Biochemist: A loop phenylalanine lies beside a greasy stretch of helix on our target, an SRPBCC family protein from Evansella. A 63-residue minibinder faces that site with two helices.

The target sequence is: MAKGRFEYKTVIKKDRRLVWDFFSDPANLQKITSFPRVQVIRDSEQEERIKIKLNFFLFRITWYAVITEKRDQDYFIDEGDNLPFPLRHWKHTHQFESSGTGTIMTDKVEYRAFAPDFLVKMMLILMFKSREKKIRSIFRWI

The starting binder is: DDDDDDDEELKKAAREALKSVAMLLERLKKANGDGEGSEEAEMMMAMLADMAIMIKEFLKELD

Co-folded model of the target and the binder:
């Protein structure tokens, strides 16, 4: 079982309030992911528990992201619930810092998975690099 | 921002990961070759195939 931590930094040339408002809205997750395609389904009775469907090329998985901590413009933490094989633990911290006229967003992931660690890390790197490109494209327009 | 040398190491790691995925997928196909194996084996093959596609697309974008 792989157990690890992963960190990815994205520089966004927009003020922290704008960046925070975008990322703190779960519906926007669908906009920043080109692969896998993400569908966010909100449970009207549990706003902190978000159903996420991930559509890969050959398979589809569902999990829940639960917001466990939130501090305006500073950070929020989501933790995985009902995690799909091979994931056993998922904790994702989203941090936001002002830097000049822009914002540094740091994604910190703590995970456990029944998979070789290097494959888990490779997938995370590919996903976050793809997200970064999409994020930069989106923030150019807003 | 991270150093561009990390990107070159990433390309190397991605190529090695692709080789590993291909090998694992081939072995799993061989073990299941006579028909539908377990549902878990079919899911693992799908996950490995998707992973290979993702890595290939990543490497393609680096030219």
């Amino acid at each position: 079982m792989a157990k690890g931590r992963f960190e990815y930094k994205t520089v966004i040339k927009k003020d922290r309030r704008l960046v925070w408002d975008f990322f703190s809205d779960p519906a926007n997750l669908q906009k920043i992911t080109s692969f896998p395609r993400v569908q966010v389904i909100r449970d009207s009775e549990q706003e902190e528990r978000i159903k996420i469907k991930l559509n890969f090329f050959l398979f589809r998985i569902t999990w829940y992201a639960v917001i466990t901590e939130k501090r305006d413009q500073d950070y929020f933490i989501d933790e995985g619930d009902n995690l799909p094989f091979p994931l056993r633990h998922w904790k994702h911290t989203h941090q936001f810092e002002s830097s000049g006229t822009g914002t540094i967003m740091t994604d910190k992931v703590e995970y456990r998975a029944f998979a070789p660690d290097f494959l888990v890390k490779m997938m995370l790197i590919l996903m976050f690099k793809s997200r970064e490109k999409k994020i930069r494209s989106i923030f150019r327009w807003i | 921002d991270d150093d561009d040398d990390d990107d070159e190491e990433l390309k190397k790691a991605a190529r090695e990961a692709l080789k590993s995925v291909a090998m694992l997928l081939e072995r799993l196909k061989k073990a299941n070759g006579d028909g539908e194996g377990s549902e878990e084996a079919e899911m693992m093959m799908a996950m490995l195939a998707d992973m290979a596609i993702m890595i290939k697309e990543f490497l393609k974008e680096l030219d």

Structural biologist: That is the target's Phe35, which meets binder Met54. All structures here are computed, and whether binding goes up or down is a prediction that no measurement has checked.

Biochemist: What does the binder mutation Phe58→Lys do?

Structural biologist: Phe58, in helix 2, rests against target Leu126 and Lys129. With lysine, predicted affinity falls. The variant cannot be placed reliably, but it probably suffers from losing a nonpolar ring and putting a positive charge near Lys129.

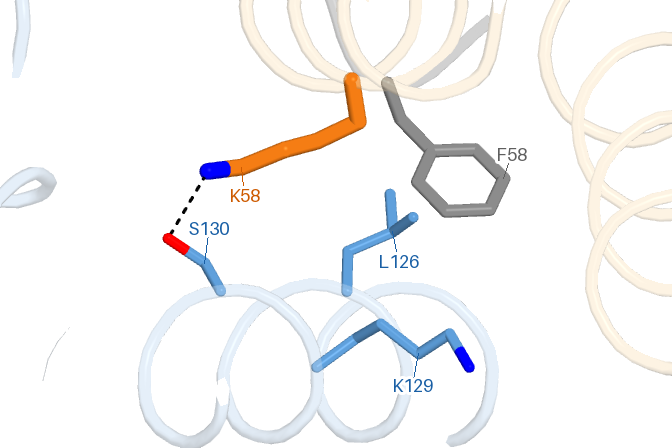
Phe58→Lys, with the old side chain gray, the new one orange, and target Leu126, Lys129 and Ser130 blue. Here and below, any dashes link polar atoms that lie close in one sampled model; only those that persist from model to model count as bonds in the text.

Biochemist: And Leu10→Met?

Structural biologist: Leu10, in helix 1, contacts target Ile125 and Lys129. The modelled interaction gets weaker, and no dependable binding arrangement emerges. Methionine is also hydrophobic, so leucine's branched shape may matter.

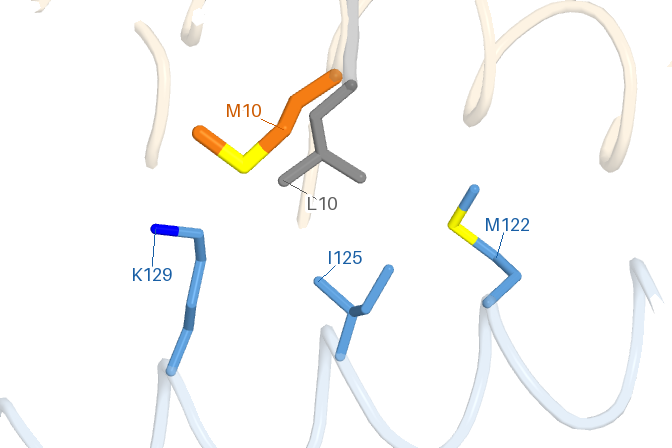
Leu10→Met, overlaid on the earlier pose, near target Met122, Ile125 and Lys129.

Biochemist: What about Leu10→Val with Ala46→Ser?

Structural biologist: Leu10 has those same partners, while Ala46 in helix 2 touches target Phe59. The pair is predicted to impair binding, leaving the geometry uncertain. Either valine's shorter reach or serine's polarity could be responsible.

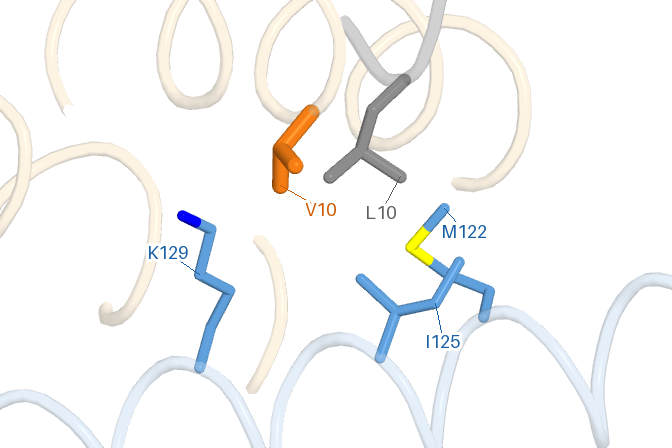
Leu10→Val beside target Met122, Ile125 and Lys129.

Biochemist: How do Ala13→Ile and Ile53→Gln fare together?

Structural biologist: Ala13 in helix 1 only grazes target Met122, and Ile53 in helix 2 leans on target Phe57. Predicted affinity rises, making this the best design so far. The binder shifts: Ile13 meets target Ile125, Leu126 and Lys129, while Gln53 stays against Phe57. Binder Asp3, Asp7 and Glu9 form salt bridges to target Arg140, Lys133 and Lys129, respectively, although some packing elsewhere is lost. Better filling along the target helix, with complementary charges, plausibly explains the gain, but neither mutation can be credited alone.

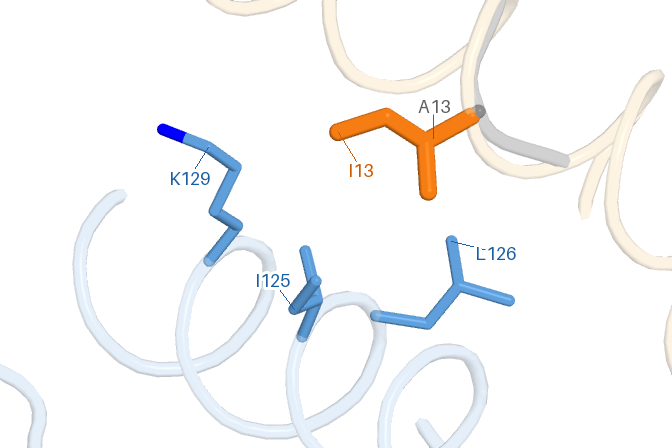
Ala13→Ile, with the old binder overlaid on the new pose, beside target Ile125, Leu126 and Lys129.

Biochemist: Building on that, what of Asp7→Val with Phe58→Met?

Structural biologist: Asp7 pairs with target Lys133, and Phe58 now lies against target Phe35 and Ser130. Predicted affinity is lower. Val7 hardly reaches Lys133, and Met58 keeps only Phe35. Losing the charge pair, the ring or both seems to outweigh new packing by binder Met54 and Ile55.

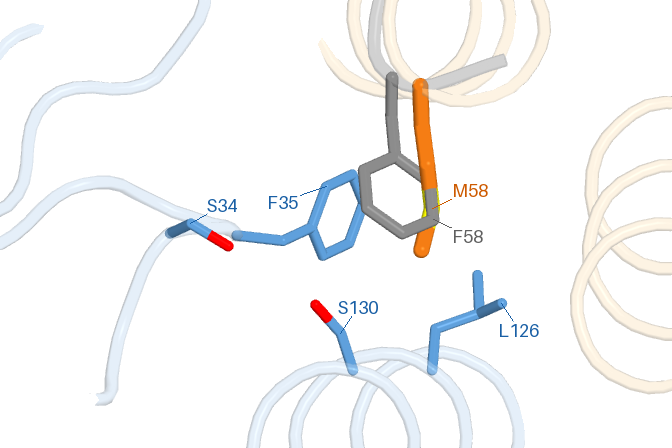
Phe58→Met among target Ser34, Phe35, Leu126 and Ser130.

Biochemist: What happens with Asp6→Glu?

Structural biologist: Asp6, early in helix 1, just brushes target Arg136. Predicted affinity is about the same, so aspartate stays. The longer glutamate forms a salt bridge to Arg136, but binder Asp3 loses its bridge to target Arg140, perhaps cancelling the benefit.

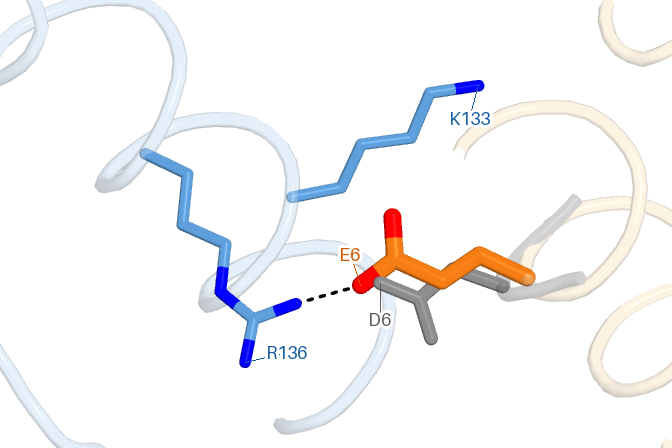
Asp6→Glu near target Lys133 and Arg136.

Biochemist: And Met43→Lys?

Structural biologist: Met43 in helix 2 sits against target Phe85. The modelled interaction gets stronger, and lysine is carried forward. It still contacts Phe85, presumably through its hydrocarbon stem, which would leave the charged tip in water. Elsewhere, binder Met51 gains target Leu119 and Ile55 gains target Met123, while other contacts disappear, so the cause is unclear.

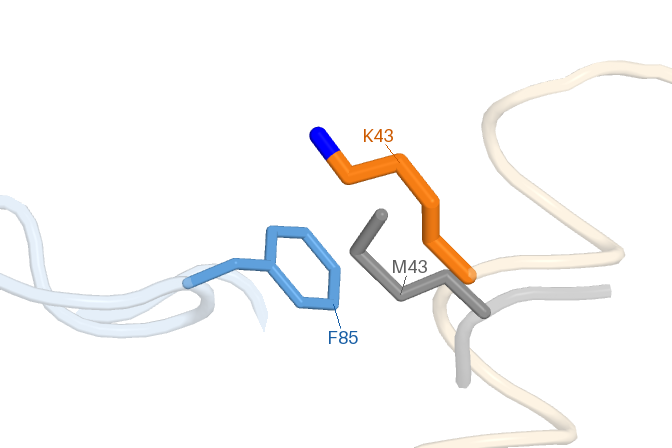
Met43→Lys beside target Phe85.

Biochemist: What does Glu61→Asp do?

Structural biologist: Glu61, near the end of helix 2, makes a salt bridge with target Arg37. The mutation is predicted to be harmless, though it is not adopted. Aspartate preserves the bridge, suggesting that charge matters more than length here.

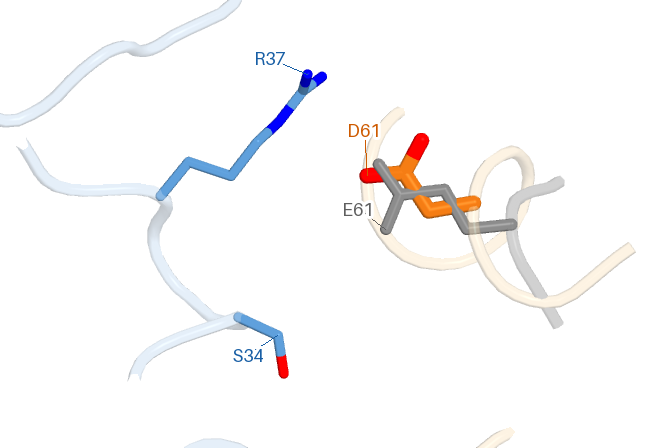
Glu61→Asp near target Ser34 and Arg37.

Biochemist: And next door, Leu62→Asp?

Structural biologist: Leu62 has only glancing contact with target Lys133. Predicted affinity falls sharply. Asp62 finds no lasting partner on the target, and the contacts hardly explain so large a loss. Leucine may help hold the binder's own helices together.

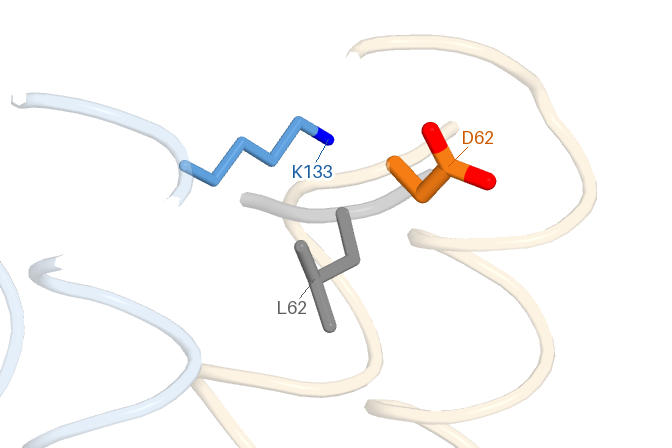
Leu62→Asp near target Lys133.

Biochemist: How about Glu61→Leu?

Structural biologist: That replaces the acid paired with target Arg37, and it is predicted to be harmful. Leu61 settles against target Phe35, and further packing appears elsewhere, but this apparently cannot make up for the salt bridge that either acid provides.

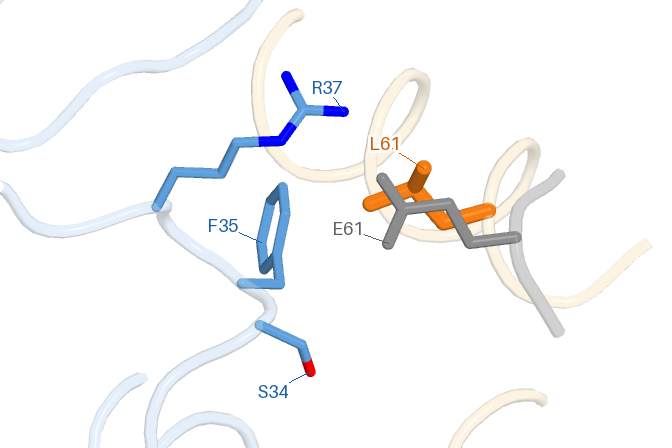
Glu61→Leu with target Ser34, Phe35 and Arg37.

Biochemist: Suppose Leu10→Val comes with Val21→Ala?

Structural biologist: Leu10 now contacts target Lys129 and Ser130, while Val21, further along helix 1, skims target Leu119. The modelled interaction gets much weaker. Val10 retains only Lys129, Ala21 has no persistent contact, and a salt bridge that binder Asp6 by now makes with target Arg136 is lost. Shrinking both side chains probably loosens the helix's fit.

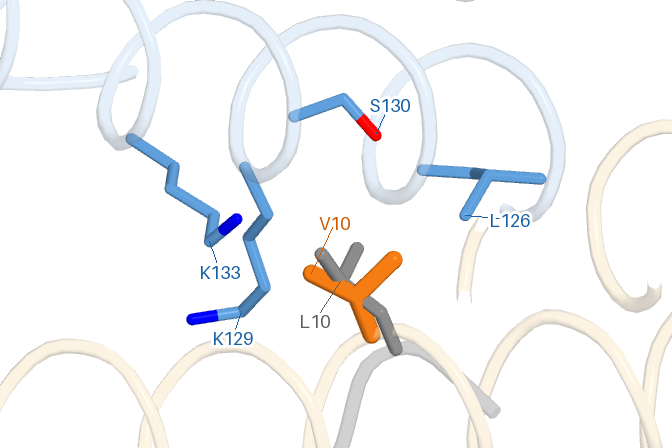
Leu10→Val with target Leu126, Lys129, Ser130 and Lys133.

Biochemist: What about Glu9→Arg, Gln53→Met and Glu57→Val together?

Structural biologist: Glu9 in helix 1 lies along target Lys129 and pairs with its charge. In helix 2, Gln53 contacts target Phe57, which binder Glu57 scarcely reaches. Predicted affinity is far lower, with no trustworthy placement of the binder. Repulsion between Arg9 and Lys129 is a reasonable suspect, though the other mutations may contribute.

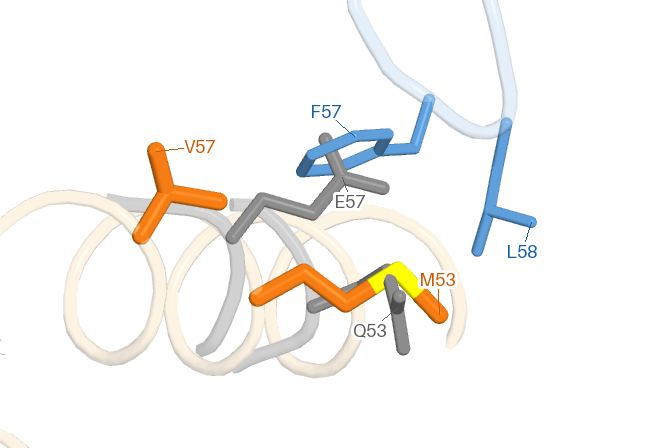
Gln53→Met and Glu57→Val near target Phe57 and Leu58.

Biochemist: And Leu10→Lys with Ala17→Ser?

Structural biologist: Leu10 rests on target Lys129 and Ser130, and Ala17, on the same helix face, meets target Met122. This variant is predicted to impair binding severely. Its contacts cannot be assigned with confidence, but it makes a nonpolar face more polar and adds positive charge near target lysines, and either could be costly.

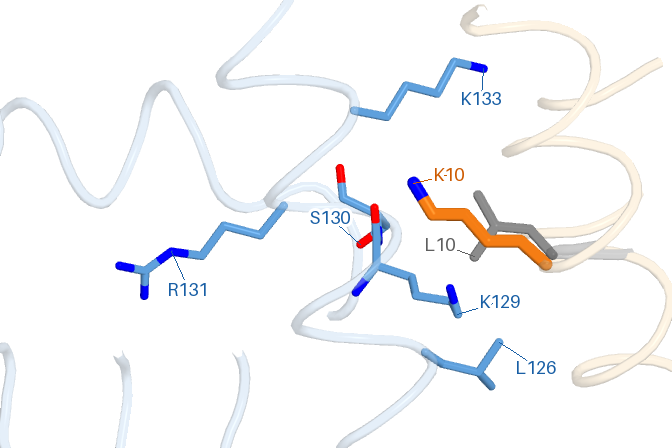
Leu10→Lys, overlaid on the earlier pose, near target Leu126, Lys129, Ser130, Arg131 and Lys133.

Biochemist: What does Met45→Arg do?

Structural biologist: Met45 in helix 2 has no consistent contact with the target. Predicted affinity is higher, so arginine joins the best design so far. It has no regular target partner either, so contacts do not explain the result. A charged, helix-friendly residue may simply suit that position in the binder.

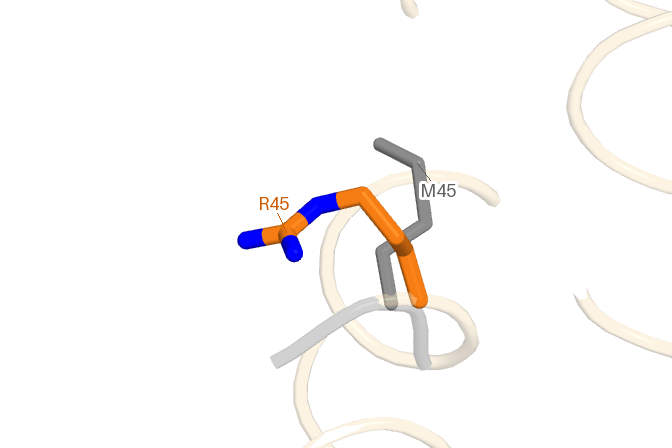
Met45→Arg, with no target residue close enough to draw.

Biochemist: How do Ala17→Leu and Met47→Phe fare?

Structural biologist: Ala17 touches target Met122, and Met47 in helix 2 contacts target loop residues Phe85, Pro86 and Ala115. The pair is predicted to improve binding, and both are kept. Leu17 reaches target Met123 as well as Met122, while Phe47 holds only Pro86. Binder Leu24, Met44 and Phe58 gain contacts as Val21 and Ile55 lose some. Larger nonpolar side chains probably fill this hydrophobic region better, though their separate shares are unknown.

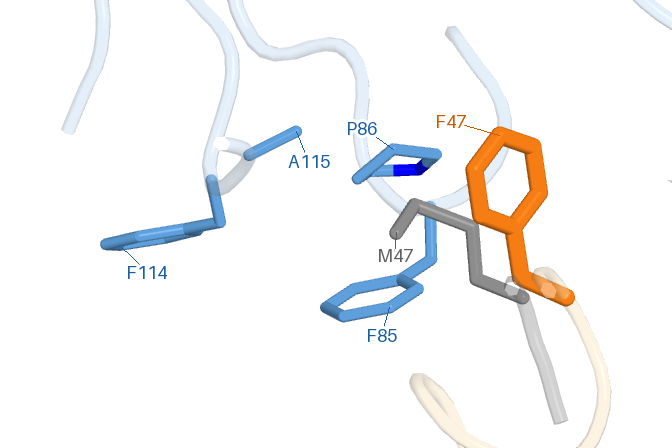
Met47→Phe among target Phe85, Pro86, Phe114 and Ala115.

Biochemist: What about Asp50→Glu, Ile55→Thr and Phe58→Tyr, all in helix 2?

Structural biologist: Asp50 now lacks a stable target partner, Ile55 touches target Phe35, and Phe58 nestles among target Ser34, Phe35, Leu126 and Ser130. The modelled interaction is essentially unchanged, and the variant is set aside. Glu50 reaches target Phe56, Leu58 and Phe59, Thr55 nearly loses Phe35, and Tyr58 keeps the old ring's partners. Gains and losses may balance.

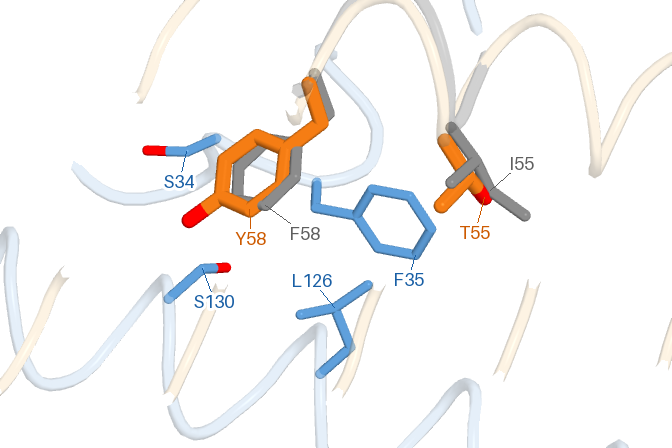
Phe58→Tyr and Ile55→Thr with target Ser34, Phe35, Leu126 and Ser130.

Biochemist: What does Asp6→Glu do in this background?

Structural biologist: Here Asp6 already bridges to target Arg136. Predicted affinity holds roughly level, so the best design so far stands. Glu6 keeps the bridge and also lies against target Lys133, which apparently adds little.

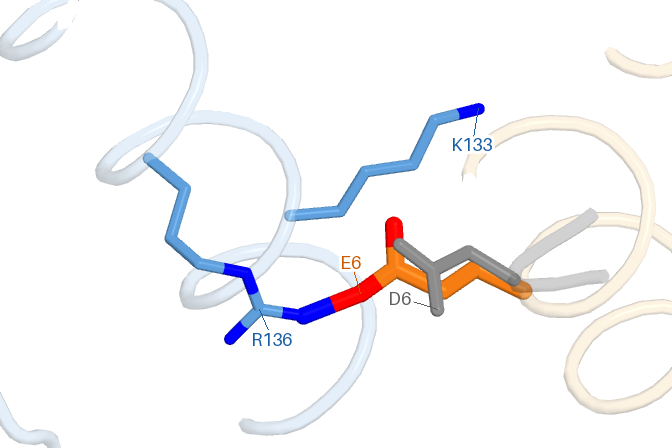
Asp6→Glu beside target Lys133 and Arg136.

Biochemist: And Asp6→Glu combined with Met44→Phe and Met51→Val?

Structural biologist: Asp6 has that same bridge. In helix 2, Met44 contacts target Phe85, and Met51 contacts target Leu119 and Met123. Predicted affinity rises, and all three are carried forward. Glu6 behaves as before, Phe44 spans target Phe85, Ala115 and Pro116, and Val51 keeps only Met123, which binder Phe47 now also reaches. Since Glu6 alone changes little, the gain likely involves the helix 2 mutations, perhaps through a broad ring covering the target loops.

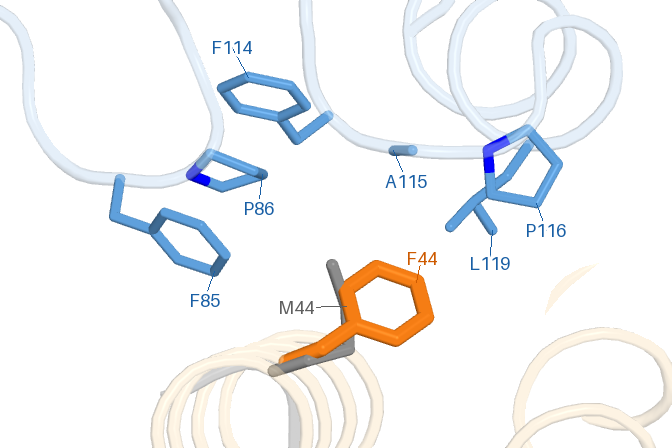
Met44→Phe among target Phe85, Pro86, Phe114, Ala115, Pro116 and Leu119.

Biochemist: How does Phe58→Lys fare in this design?

Structural biologist: Phe58 still sits among target Ser34, Phe35, Leu126 and Ser130. Predicted affinity falls steeply, so phenylalanine stays. Lys58 merely grazes Ser34 and Phe35. Binder Leu17 also loses Phe35, and binder Leu24 loses target Phe118 and Leu119, suggesting that the ring helps seat both helices.

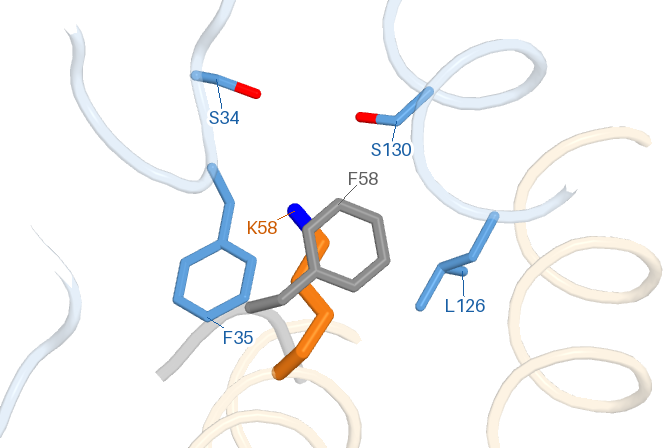
Phe58→Lys with target Ser34, Phe35, Leu126 and Ser130.

Biochemist: Which design is best overall?

Structural biologist: The one carrying Asp6→Glu, Ala13→Ile, Ala17→Leu, Met43→Lys, Met44→Phe, Met45→Arg, Met47→Phe, Met51→Val and Ile53→Gln. Its predicted affinity is far higher than the starting binder's, and its interface is modelled with confidence.

Its sequence is: DDDDDEDEELKKIARELLKSVAMLLERLKKANGDGEGSEEAEKFRAFLADVAQMIKEFLKELD

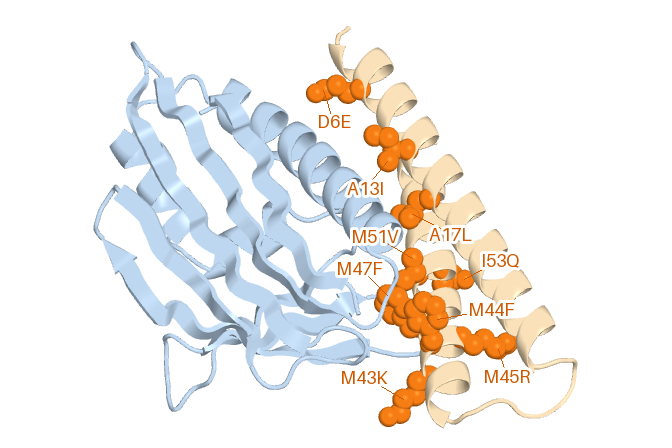
The final complex, with the target pale blue, the binder pale orange, and side chains that differ from the start as orange spheres.

Biochemist: So what does this target want from a binder?

Structural biologist: The predictions favor a well-filled hydrophobic center with acidic edges. On helix 1, that means leucine at 10 and substantial aliphatic side chains at 13 and 17, covering the target helix from Met122 to Ser130. On helix 2, they favor an aromatic ring at 58 against target Phe35 and Leu126. Phenylalanines at 44 and 47 appear to suit the target loops around Phe85, Pro86 and Pro116, although, like Ile13 and Leu17, they arrive alongside other mutations.

At the edges, binder acids at 6, 7, 9 and 61 complement target Arg136, Lys133, Lys129 and Arg37, respectively, and either acid serves at 6 or 61. Positive residues are favored at 43 and 45, for less obvious reasons. The predictions argue against lysine at 58, replacing Leu10, removing or reversing the paired acidic charges, and putting aspartate at 62, even though the leucine there scarcely meets the target.